Nanobody design against a phosphoribulokinase/uridine kinase domain-containing protein from Alphaproteobacteria

Target sequence: MRVSQETKGFIATDALIDRLRARQDIRLIGIDGLPVSGKSTLADRLIKSFDADVIYLDDFVLPQNAWPEPIKPRFPFPYMRHAAFFEAVETLAQSGACRYQLYDWEAGALGPWKEIRLGEKLIVVEGVSALAERLAPLYDLKVWIESDAATTLQASLDRGVGAWERQWRDLFMPSVERYMETRPLERADIVVPGRGA

Starting nanobody, numbered sequentially along the chain: QVQLQESGGGLVQAGGSLRLSCTASGRTSIIEAVGWFRQAPGKEREFVATVDWSSGSTDYADSVKGRFTISRDNAKNTVYLQMNSLKPEDTAVYYCAAERPSIFYVKGDYAYWGQGTQVTVSS

Folding the sequences together gives this model.
Amino acid sequence: MRVSQETKGFIATDALIDRLRARQDIRLIGIDGLPVSGKSTLADRLIKSFDADVIYLDDFVLPQNAWPEPIKPRFPFPYMRHAAFFEAVETLAQSGACRYQLYDWEAGALGPWKEIRLGEKLIVVEGVSALAERLAPLYDLKVWIESDAATTLQASLDRGVGAWERQWRDLFMPSVERYMETRPLERADIVVPGRGA
Amino acid sequence: QVQLQESGGGLVQAGGSLRLSCTASGRTSIIEAVGWFRQAPGKEREFVATVDWSSGSTDYADSVKGRFTISRDNAKNTVYLQMNSLKPEDTAVYYCAAERPSIFYVKGDYAYWGQGTQVTVSS
């Protein structure tokens, strides 16, 4: 067994929820972690417990017909509208409200607009890159979901990952590896156990 | 966001039937599949049945095959679980859950959950 700096901040989901009930000053939370780590599970718990509203990175997909050609792994992710994601979070934190366009998964195109406002609901920003260097200082609380990425990601590929399996291996995962070089876990305030942890 | 609300739970005698409903609201266009799960006191939550939103393809846990039928009404954003030949062992809180699309979509990974509805089967 190894003890790391990250394990000092481990907190179970129920304990986090109890802590948040005592901390009415927390209004904006970032939740980050590796793919398939359980980020959306924690976000769902916060919605149920606090009537939270959520900004999901998955709502910022760049429609595939607009992907660069050739498309290569990098961070910020070339398959995402990352500038719009960053701007939405920054504007929300600085001005108290933001608007952004959702991705319509059925059409494979941009969809309707969504508005988010601080002040009435807990707001959660959830996704791989939620704790990007430019965003991390904006949150009242920064959460990393710990997971056993190698085992979990391979098991996911074995079960089926839909139409983007090639991109999963050749583009998405290598891009996430570039993001991980920025050490987002070190920016977290707490670690919550996720899949395989 | 998608919100899920279960209804139709209650008390029923062994051998009886119940029909559970799961109504989705909010951004329902992103639902990939809806499933039913259940959790008895002191036990882990277990899979019951699932239906793919677009294709209508279904799957069932072995313990309920032949007794339970999952169906959907996409016009009403509702999924049903018809439970026949109920046994005391079917007593549990029943949850509906929904998959969503994601860059990292994985089949069988449910992102949205309802609050649950109690089903009690008396002997």
């Amino acid at each position: 067994m190894r003890v790391s700096q990250e394990t000092k901040g481990f907190i179970a989901t129920d304990a986090l929820i109890d802590r948040l009930r005592a901390r009415q000053d927390i209004r904006l939370i970032g939740i980050d972690g590796l793919p398939v780590s359980g980020k959306s599970t924690l976000a769902d718990r916060l919605i149920k417990s606090f009537d939270a509203d959520v900004i999901y990175l998955d709502d910022f997909v760049l429609p595939q017909n607009a992907w660069p050609e050739p498309i290569k792994p990098r961070f910020p992710f070339p398959y995402m509208r990352h500038a719009a994601f960053f701007e939405a979070v920054e504007t929300l934190a600085q001005s108290g409200a933001c608007r952004y366009q959702l991705y319509d998964w059925e059409a494979g195109a941009l969809g309707p607009w969504k508005e988010i406002r601080l002040g009435e609901k807990l707001i959660v920003v959830e996704g791989v890159s939620a704790l990007a260097e430019r965003l991390a200082p904006l949150y009242d609380l920064k959460v990393w979901i710990e997971s056993d990425a190698a085992t979990t990601l391979q098991a996911s590929l074995d079960r089926g990952v839909g139409a983007w399996e090639r991109q999963w291996r050749d583009l998405f995962m290598p891009s996430v590896e570039r993001y991980m070089e920025t050490r987002p876990l070190e920016r977290a305030d707490i670690v919550v156990p996720g899949r395989g942890a | 966001q998608v919100q899920l609300q279960e209804s139709g739970g209650g008390l029923v005698q062994a051998g009886g039937s119940l029909r559970l409903s799961c109504t989705a609201s909010g951004r329902t266009s992103i639902i990939e599949a809806v499933g039913w799960f259940r959790q008895a006191p002191g036990k882990e939550r277990e899979f019951v049945a699932t239906v793919d939103w677009s294709s209508g393809s279904t799957d069932y846990a072995d313990s309920v095959k032949g007794r339970f039928t999952i169906s959907r009404d996409n016009a009403k954003n509702t999924v049903y679980l018809q439970m026949n030949s109920l046994k005391p062992e079917d007593t549990a809180v029943y949850y509906c859950a929904a998959e969503r699309p994601s860059i990292f979509y994985v089949k069988g990974d449910y992102a949205y959950w309802g609050q649950g509805t109690q089903v009690t089967v008396s002997s």

Nothing was measured in the lab; every structure and every effect on binding came from a model's prediction.

In round 1, after p.Arg27Lys and p.Ser29Ala, the binder likely bound far more loosely. In CDR1, Arg27 had formed a salt bridge with target Asp59, rested on target Leu102 and hydrogen-bonded to the backbone of target Tyr103, while Ser29 only grazed target Glu106. The variant could not be placed reliably, and neither change could be blamed alone. The starting design was kept.

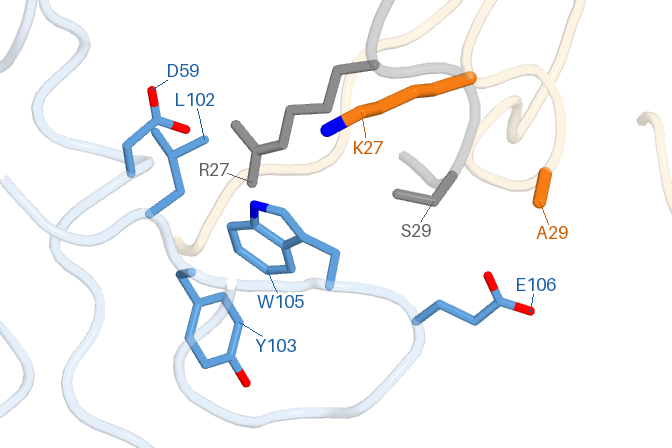
Binder p.Arg27Lys and p.Ser29Ala near target Asp59, Leu102 and Glu106, with old side chains gray, new ones orange and target residues blue. Throughout, dashed lines are the polar contacts of just the one model drawn; some don't hold up in repeat predictions, and the text doesn't count them.

In round 2, predicted affinity for the p.Ile103Leu and p.Val106Trp variant fell sharply. In CDR3, Ile103 had nestled among target Val61, Tyr79, Met80, Trp164 and Phe172, its backbone bonded to target Asp58. Val106 had lain against target Val36, Ser156 and Arg159. No dependable pose emerged, perhaps because of leucine's different branching, tryptophan's bulk or both, and the pair was dropped.

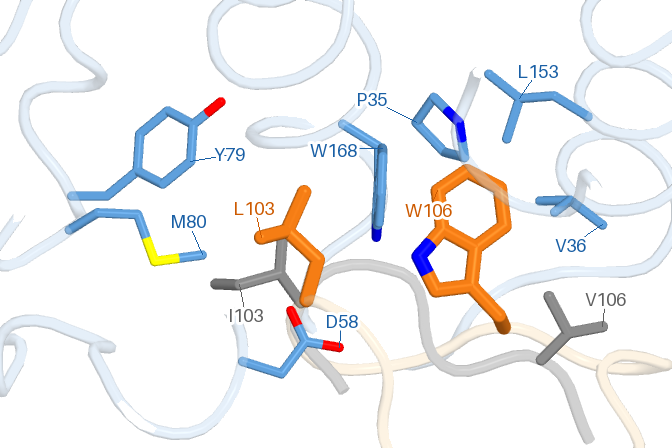
Binder p.Ile103Leu and p.Val106Trp with target Val36, Asp58, Tyr79 and Met80.

In round 3, owing to p.Ser102Val and p.Tyr105Ala, the modelled complex weakened greatly. In CDR3, Ser102 had hydrogen-bonded to target Asp58, and Tyr105 had covered target Val161. Valine lacks a hydroxyl and alanine a ring, so either loss might explain the uncertain placement that followed. Neither change was kept.

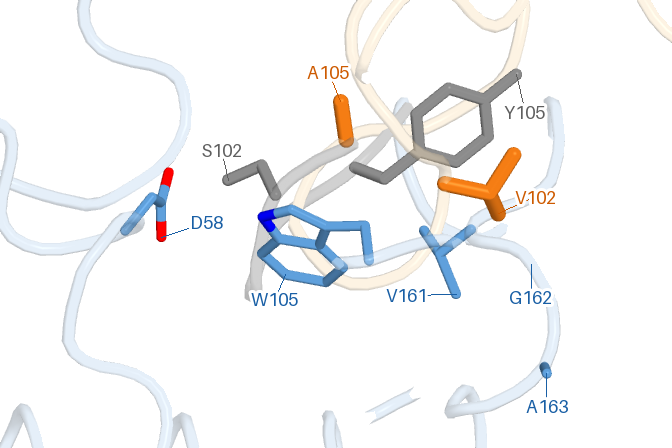
Binder p.Ser102Val and p.Tyr105Ala, laid onto the earlier pose, near target Asp58 and Val161.

In round 4, the predicted interface after p.Ile103Val was much less stable. Valine is one carbon shorter than isoleucine and may have filled the hydrophobic patch around target Tyr79, Met80 and Phe172 less well in this version of the loop. There was no trustworthy pose to confirm that, and Ile103 stayed.

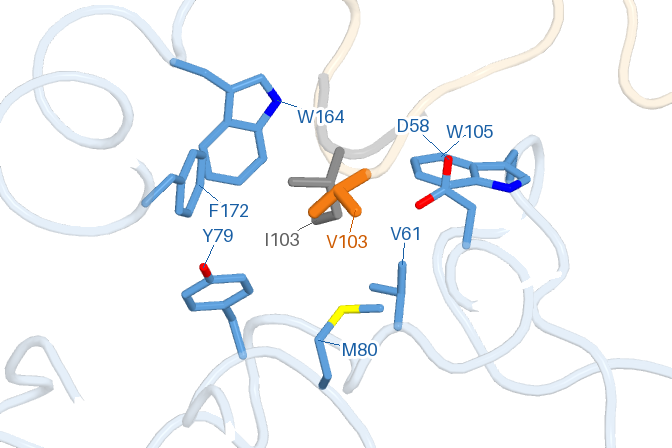
Binder p.Ile103Val among target Val61, Tyr79, Met80, Trp164 and Phe172.

In round 5, the computed effect of p.Phe104Leu and p.Val106Ala was a large decrease in binding. The ring of CDR3 Phe104 had sat among target Pro35, Trp168, Phe172, Met173 and Val176. Both changes shrank hydrophobic side chains, plausibly leaving gaps there and beside target Val36. The binder's position became uncertain, and the pair was discarded.

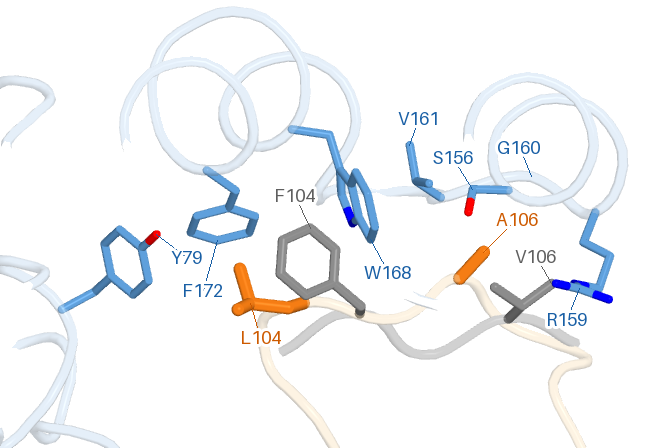
Binder p.Phe104Leu and p.Val106Ala near target Ser156, Arg159, Trp168 and Phe172.

In round 6, carrying p.Arg27Tyr, the binder was predicted to bind about as readily as before. Tyrosine kept the contact with target Leu102 but gave up the salt bridge to target Asp59 and the bond to the backbone of target Tyr103. This suggested that a positive charge was not essential here. With no clear gain, the starting design remained the best design so far.

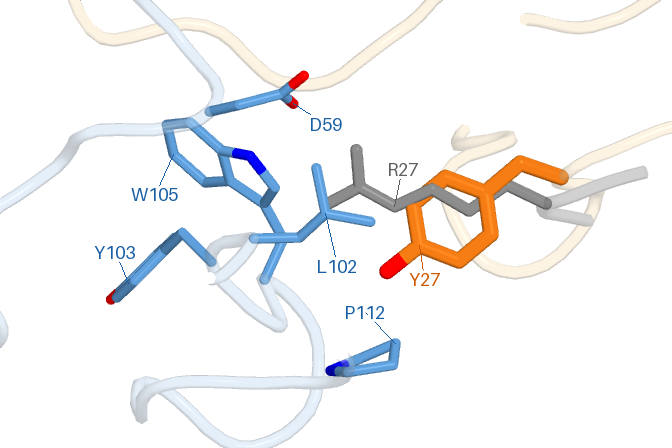
Binder p.Arg27Tyr beside target Asp59, Leu102 and Tyr103.

In round 7, after p.Lys107Val and p.Asp109Glu, the binder likely held on far more weakly. In CDR3, Lys107 had made a backbone-to-backbone hydrogen bond with target Gly160, and Asp109 a salt bridge with target Arg195. The new residues could in principle make both, so the contacts did not explain why the model found no convincing pose. Both were dropped.

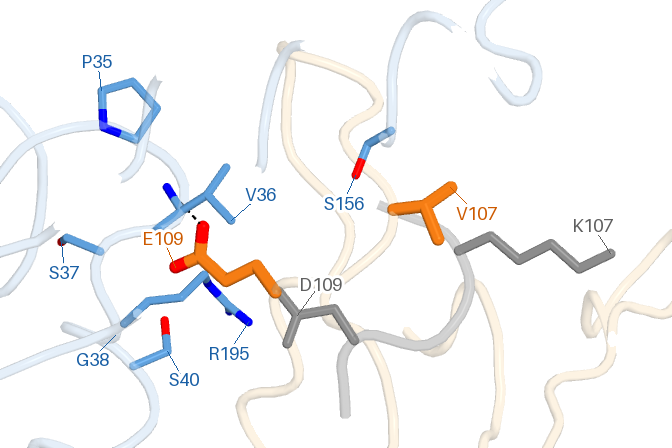
Binder p.Lys107Val and p.Asp109Glu near target Val36, Ser156 and Arg195.

In round 8, predicted affinity for the p.Phe104Leu and p.Val106Ile variant went down steeply, again without a reliable pose, and it was set aside. Binder position 106 grew this time instead of shrinking. The leucine shared with round 5 hinted that the pocket at target Trp168 and Phe172 preferred a ring, though that change was never isolated.

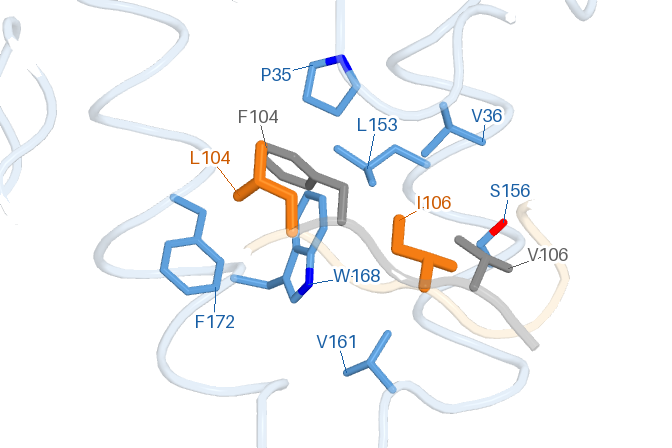
Binder p.Phe104Leu and p.Val106Ile near target Pro35, Val36, Trp168 and Phe172.

In round 9, owing to p.Tyr105Gln, the complex was expected to weaken. The model could no longer settle on a placement. A flexible, polar glutamine probably covered target Val161 less well than the flat ring had, so the binder kept Tyr105.

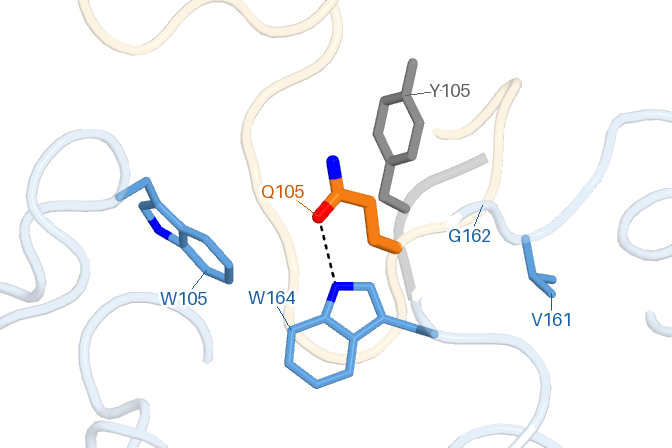
Binder p.Tyr105Gln near target Val161, Gly162 and Trp164.

In round 10, the modelled interface after p.Arg100Phe was far less stable. CDR3 Arg100 had only brushed target Tyr56 and Asp58, too little to explain the loss of a credible pose. Its charge may have suited the acidic patch of target Asp58 and Asp59, which phenylalanine cannot complement. Arg100 was retained.

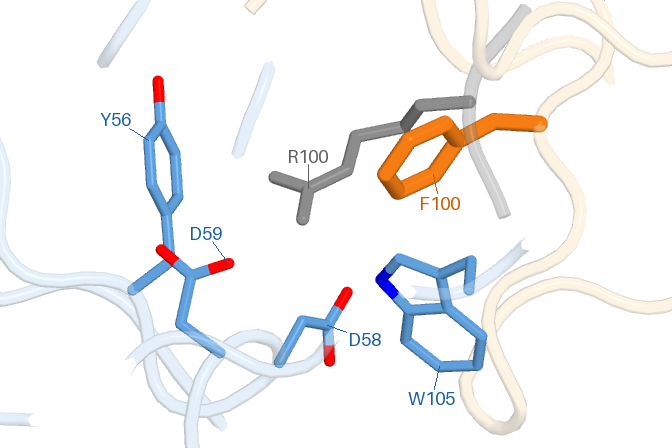
Binder p.Arg100Phe near target Tyr56, Asp58 and Asp59.

In round 11, the predicted effect of p.Phe104Tyr and p.Tyr112Thr was an increase in binding. Tyr104 stayed in the aromatic pocket, trading contact with target Met173 for target Tyr79 and Val128, and added a hydrogen bond to that Tyr79. At the end of CDR3, Thr112 settled against target Asp44, which Tyr112 had hardly reached. Binder Arg100 also gained a bond to target Tyr56 and binder Ala111 met target Ser40, while binder Ile103 left target Trp164. A ring with a polar tip plausibly suited the pocket, but the credit could not be divided. Both changes were carried forward in the new best design so far.

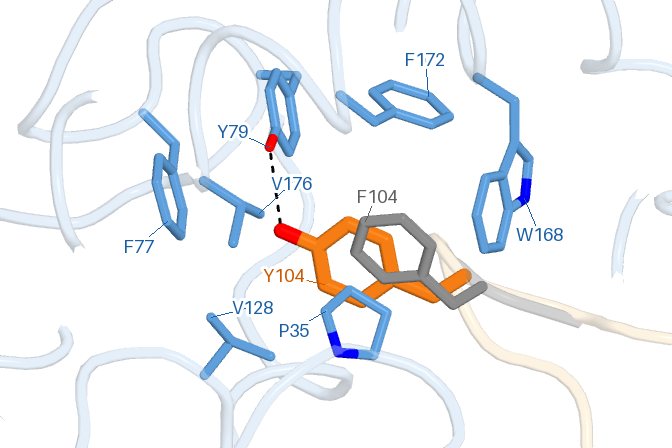
Binder p.Phe104Tyr among target Pro35, Tyr79, Val128, Trp168 and Phe172.

In round 12, with p.Arg27Tyr and p.Ile103Val added, the binder was predicted to bind more readily. Tyr27 gave up the salt bridge to target Asp59 and lay against target Leu102 and Pro112. Val103 lost target Val61 but kept target Tyr79, Met80 and Phe172 and the backbone bond to target Asp58. Binder Tyr105 gained target Gly162, though binder Tyr104, Val106 and Thr112 each lost some packing.

Taken singly on the starting design, the first change had been neutral in the predictions and the second very harmful. Their effect therefore seemed to depend on context, perhaps on the neighbouring Tyr104. Both joined the best design so far.

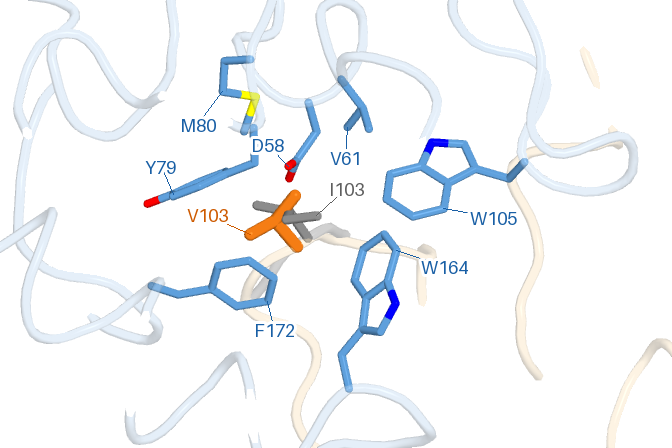
Binder p.Ile103Val with target Asp58, Tyr79, Met80 and Phe172.

In round 13, after p.Val103Leu and p.Asp109Asn, the binder likely bound much more loosely. Leu103 touched the same target residues as valine, whereas neutral Asn109 reduced the salt bridge with target Arg195 to a hydrogen bond. Contacts also shifted at binder Gln1, Tyr104 and Tyr105. The lost charge pair was a plausible cause, but leucine had also featured in round 2 and could not be cleared. Neither was kept.

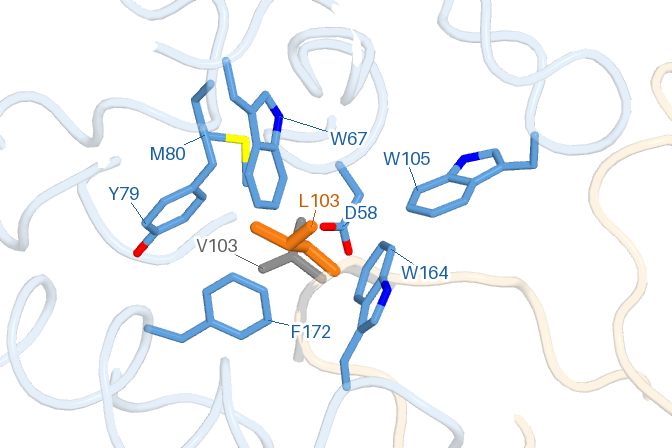
Binder p.Val103Leu near target Asp58, Tyr79, Met80 and Phe172.

In round 14, predicted affinity for the p.Ser29Leu variant dropped a long way. Ser29 had lightly touched target Asp104, Trp105 and Glu106. The variant docked differently, with Leu29 against target Phe10, Val191 and Pro193 and its backbone bonded to target Gly9 and Ile11. The larger, greasy side chain may have fitted the original polar edge poorly, and Ser29 stayed.

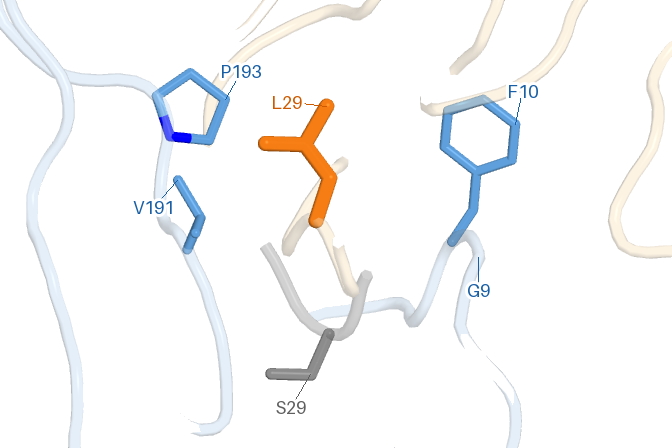
Binder p.Ser29Leu near target Gly9, Phe10, Val191 and Pro193, with the old binder laid onto the new pose.

In round 15, owing to p.Lys107Val, the predicted complex weakened severely and had no well-defined pose. Lys107 had bonded to target Arg159 and Gly160 through its backbone, so a branched valine may have disfavoured the loop shape those bonds required. This change alone might have accounted for round 7, leaving the effect of p.Asp109Glu unresolved. Lys107 was kept.

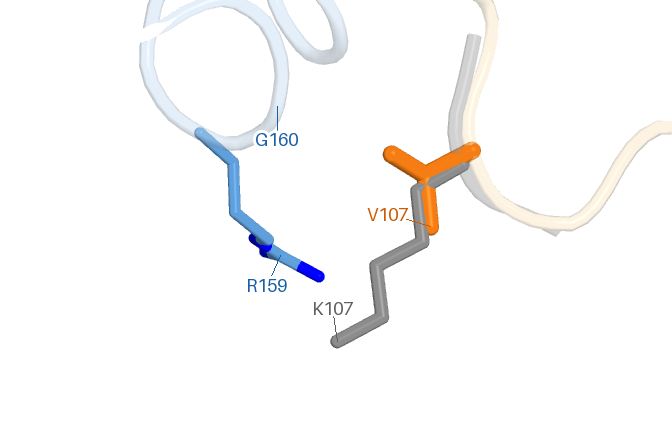
Binder p.Lys107Val beside target Arg159 and Gly160.

In round 16, the computed interface after p.Pro101Lys was far more stable. This CDR3 residue leaned on target Trp105 both before and after, so the differences lay elsewhere. Binder Arg100 moved from packing on target Tyr56 to target Asp58, bonding to its backbone, and binder Tyr27 gained packing on target Tyr103. Binder Val103 lost its backbone bond to target Asp58. Removing the rigid proline may have let the loop resettle, and the added positive charge may have suited the acidic surroundings. The variant became the best design so far.

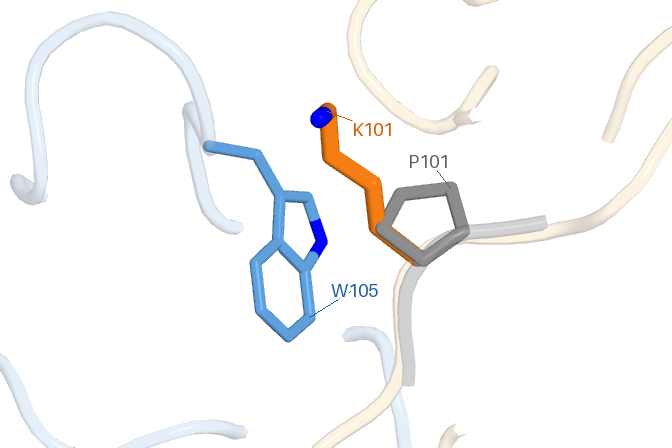
Binder p.Pro101Lys against target Trp105.

In round 17, the predicted effect of p.Tyr104Pro was a decrease in binding. Proline touched only target Trp168 and Phe172, giving up the hydrogen bond to target Tyr79 and most of tyrosine's packing. Binder Ser102 lost its bond to target Asp58, and binder Val103 shifted its contacts. The small, rigid residue probably underfilled the pocket and altered the loop, and it was not kept.

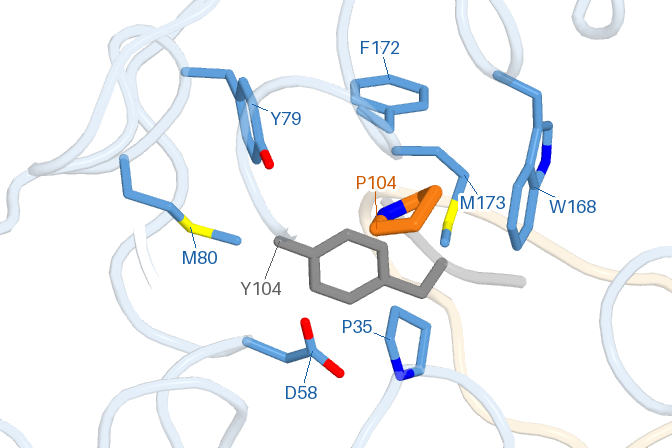
Binder p.Tyr104Pro among target Pro35, Tyr79, Trp168 and Phe172.

The best design overall came from round 16 and carried p.Arg27Tyr, p.Pro101Lys, p.Ile103Val, p.Phe104Tyr and p.Tyr112Thr. It was predicted to bind far better than the starting design, with a confidently modelled interface.

Final sequence: QVQLQESGGGLVQAGGSLRLSCTASGYTSIIEAVGWFRQAPGKEREFVATVDWSSGSTDYADSVKGRFTISRDNAKNTVYLQMNSLKPEDTAVYYCAAERKSVYYVKGDYATWGQGTQVTVSS

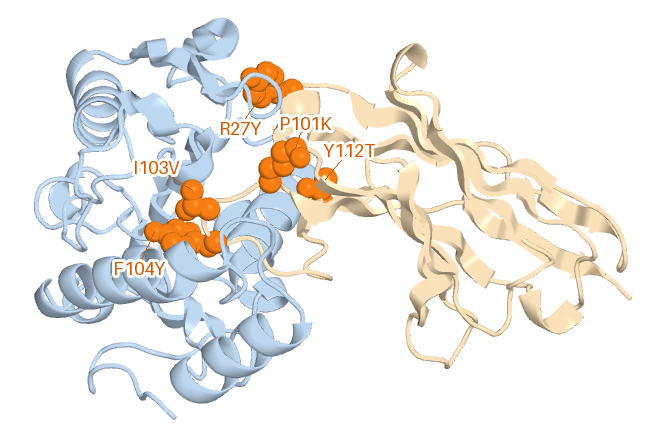
The final complex, with the target pale blue, the binder pale orange and side chains that differ from the start as orange spheres.

The predictions favoured an interface carried by CDR3. At its centre, they preferred an aromatic residue at binder position 104, with tyrosine able to bond to target Tyr79, beside a compact branched residue at 103, where the choice of valine or isoleucine depended on context. The best design also held the binder's Tyr105 ring over target Val161 and its modest hydrophobic Val106 against target Val36.

Around that core, the predictions favoured binder Arg100 and Ser102 facing target Asp58, with the arginine also pairing with target Asp59. They preferred lysine to proline at binder 101, and retained binder Lys107 along target Arg159 and Gly160 and binder Asp109 opposite target Arg195. In CDR1, tyrosine could replace arginine at 27, while 29 fared best as a small, polar serine.

The single changes to avoid on the binder were leucine at 29, phenylalanine at 100, proline at 104, glutamine at 105 and valine at 107. Leucine at 103 or 104, replacements at 102, 106 or 109, and lysine at 27 were disfavoured only in pairs, so the case against each was less certain.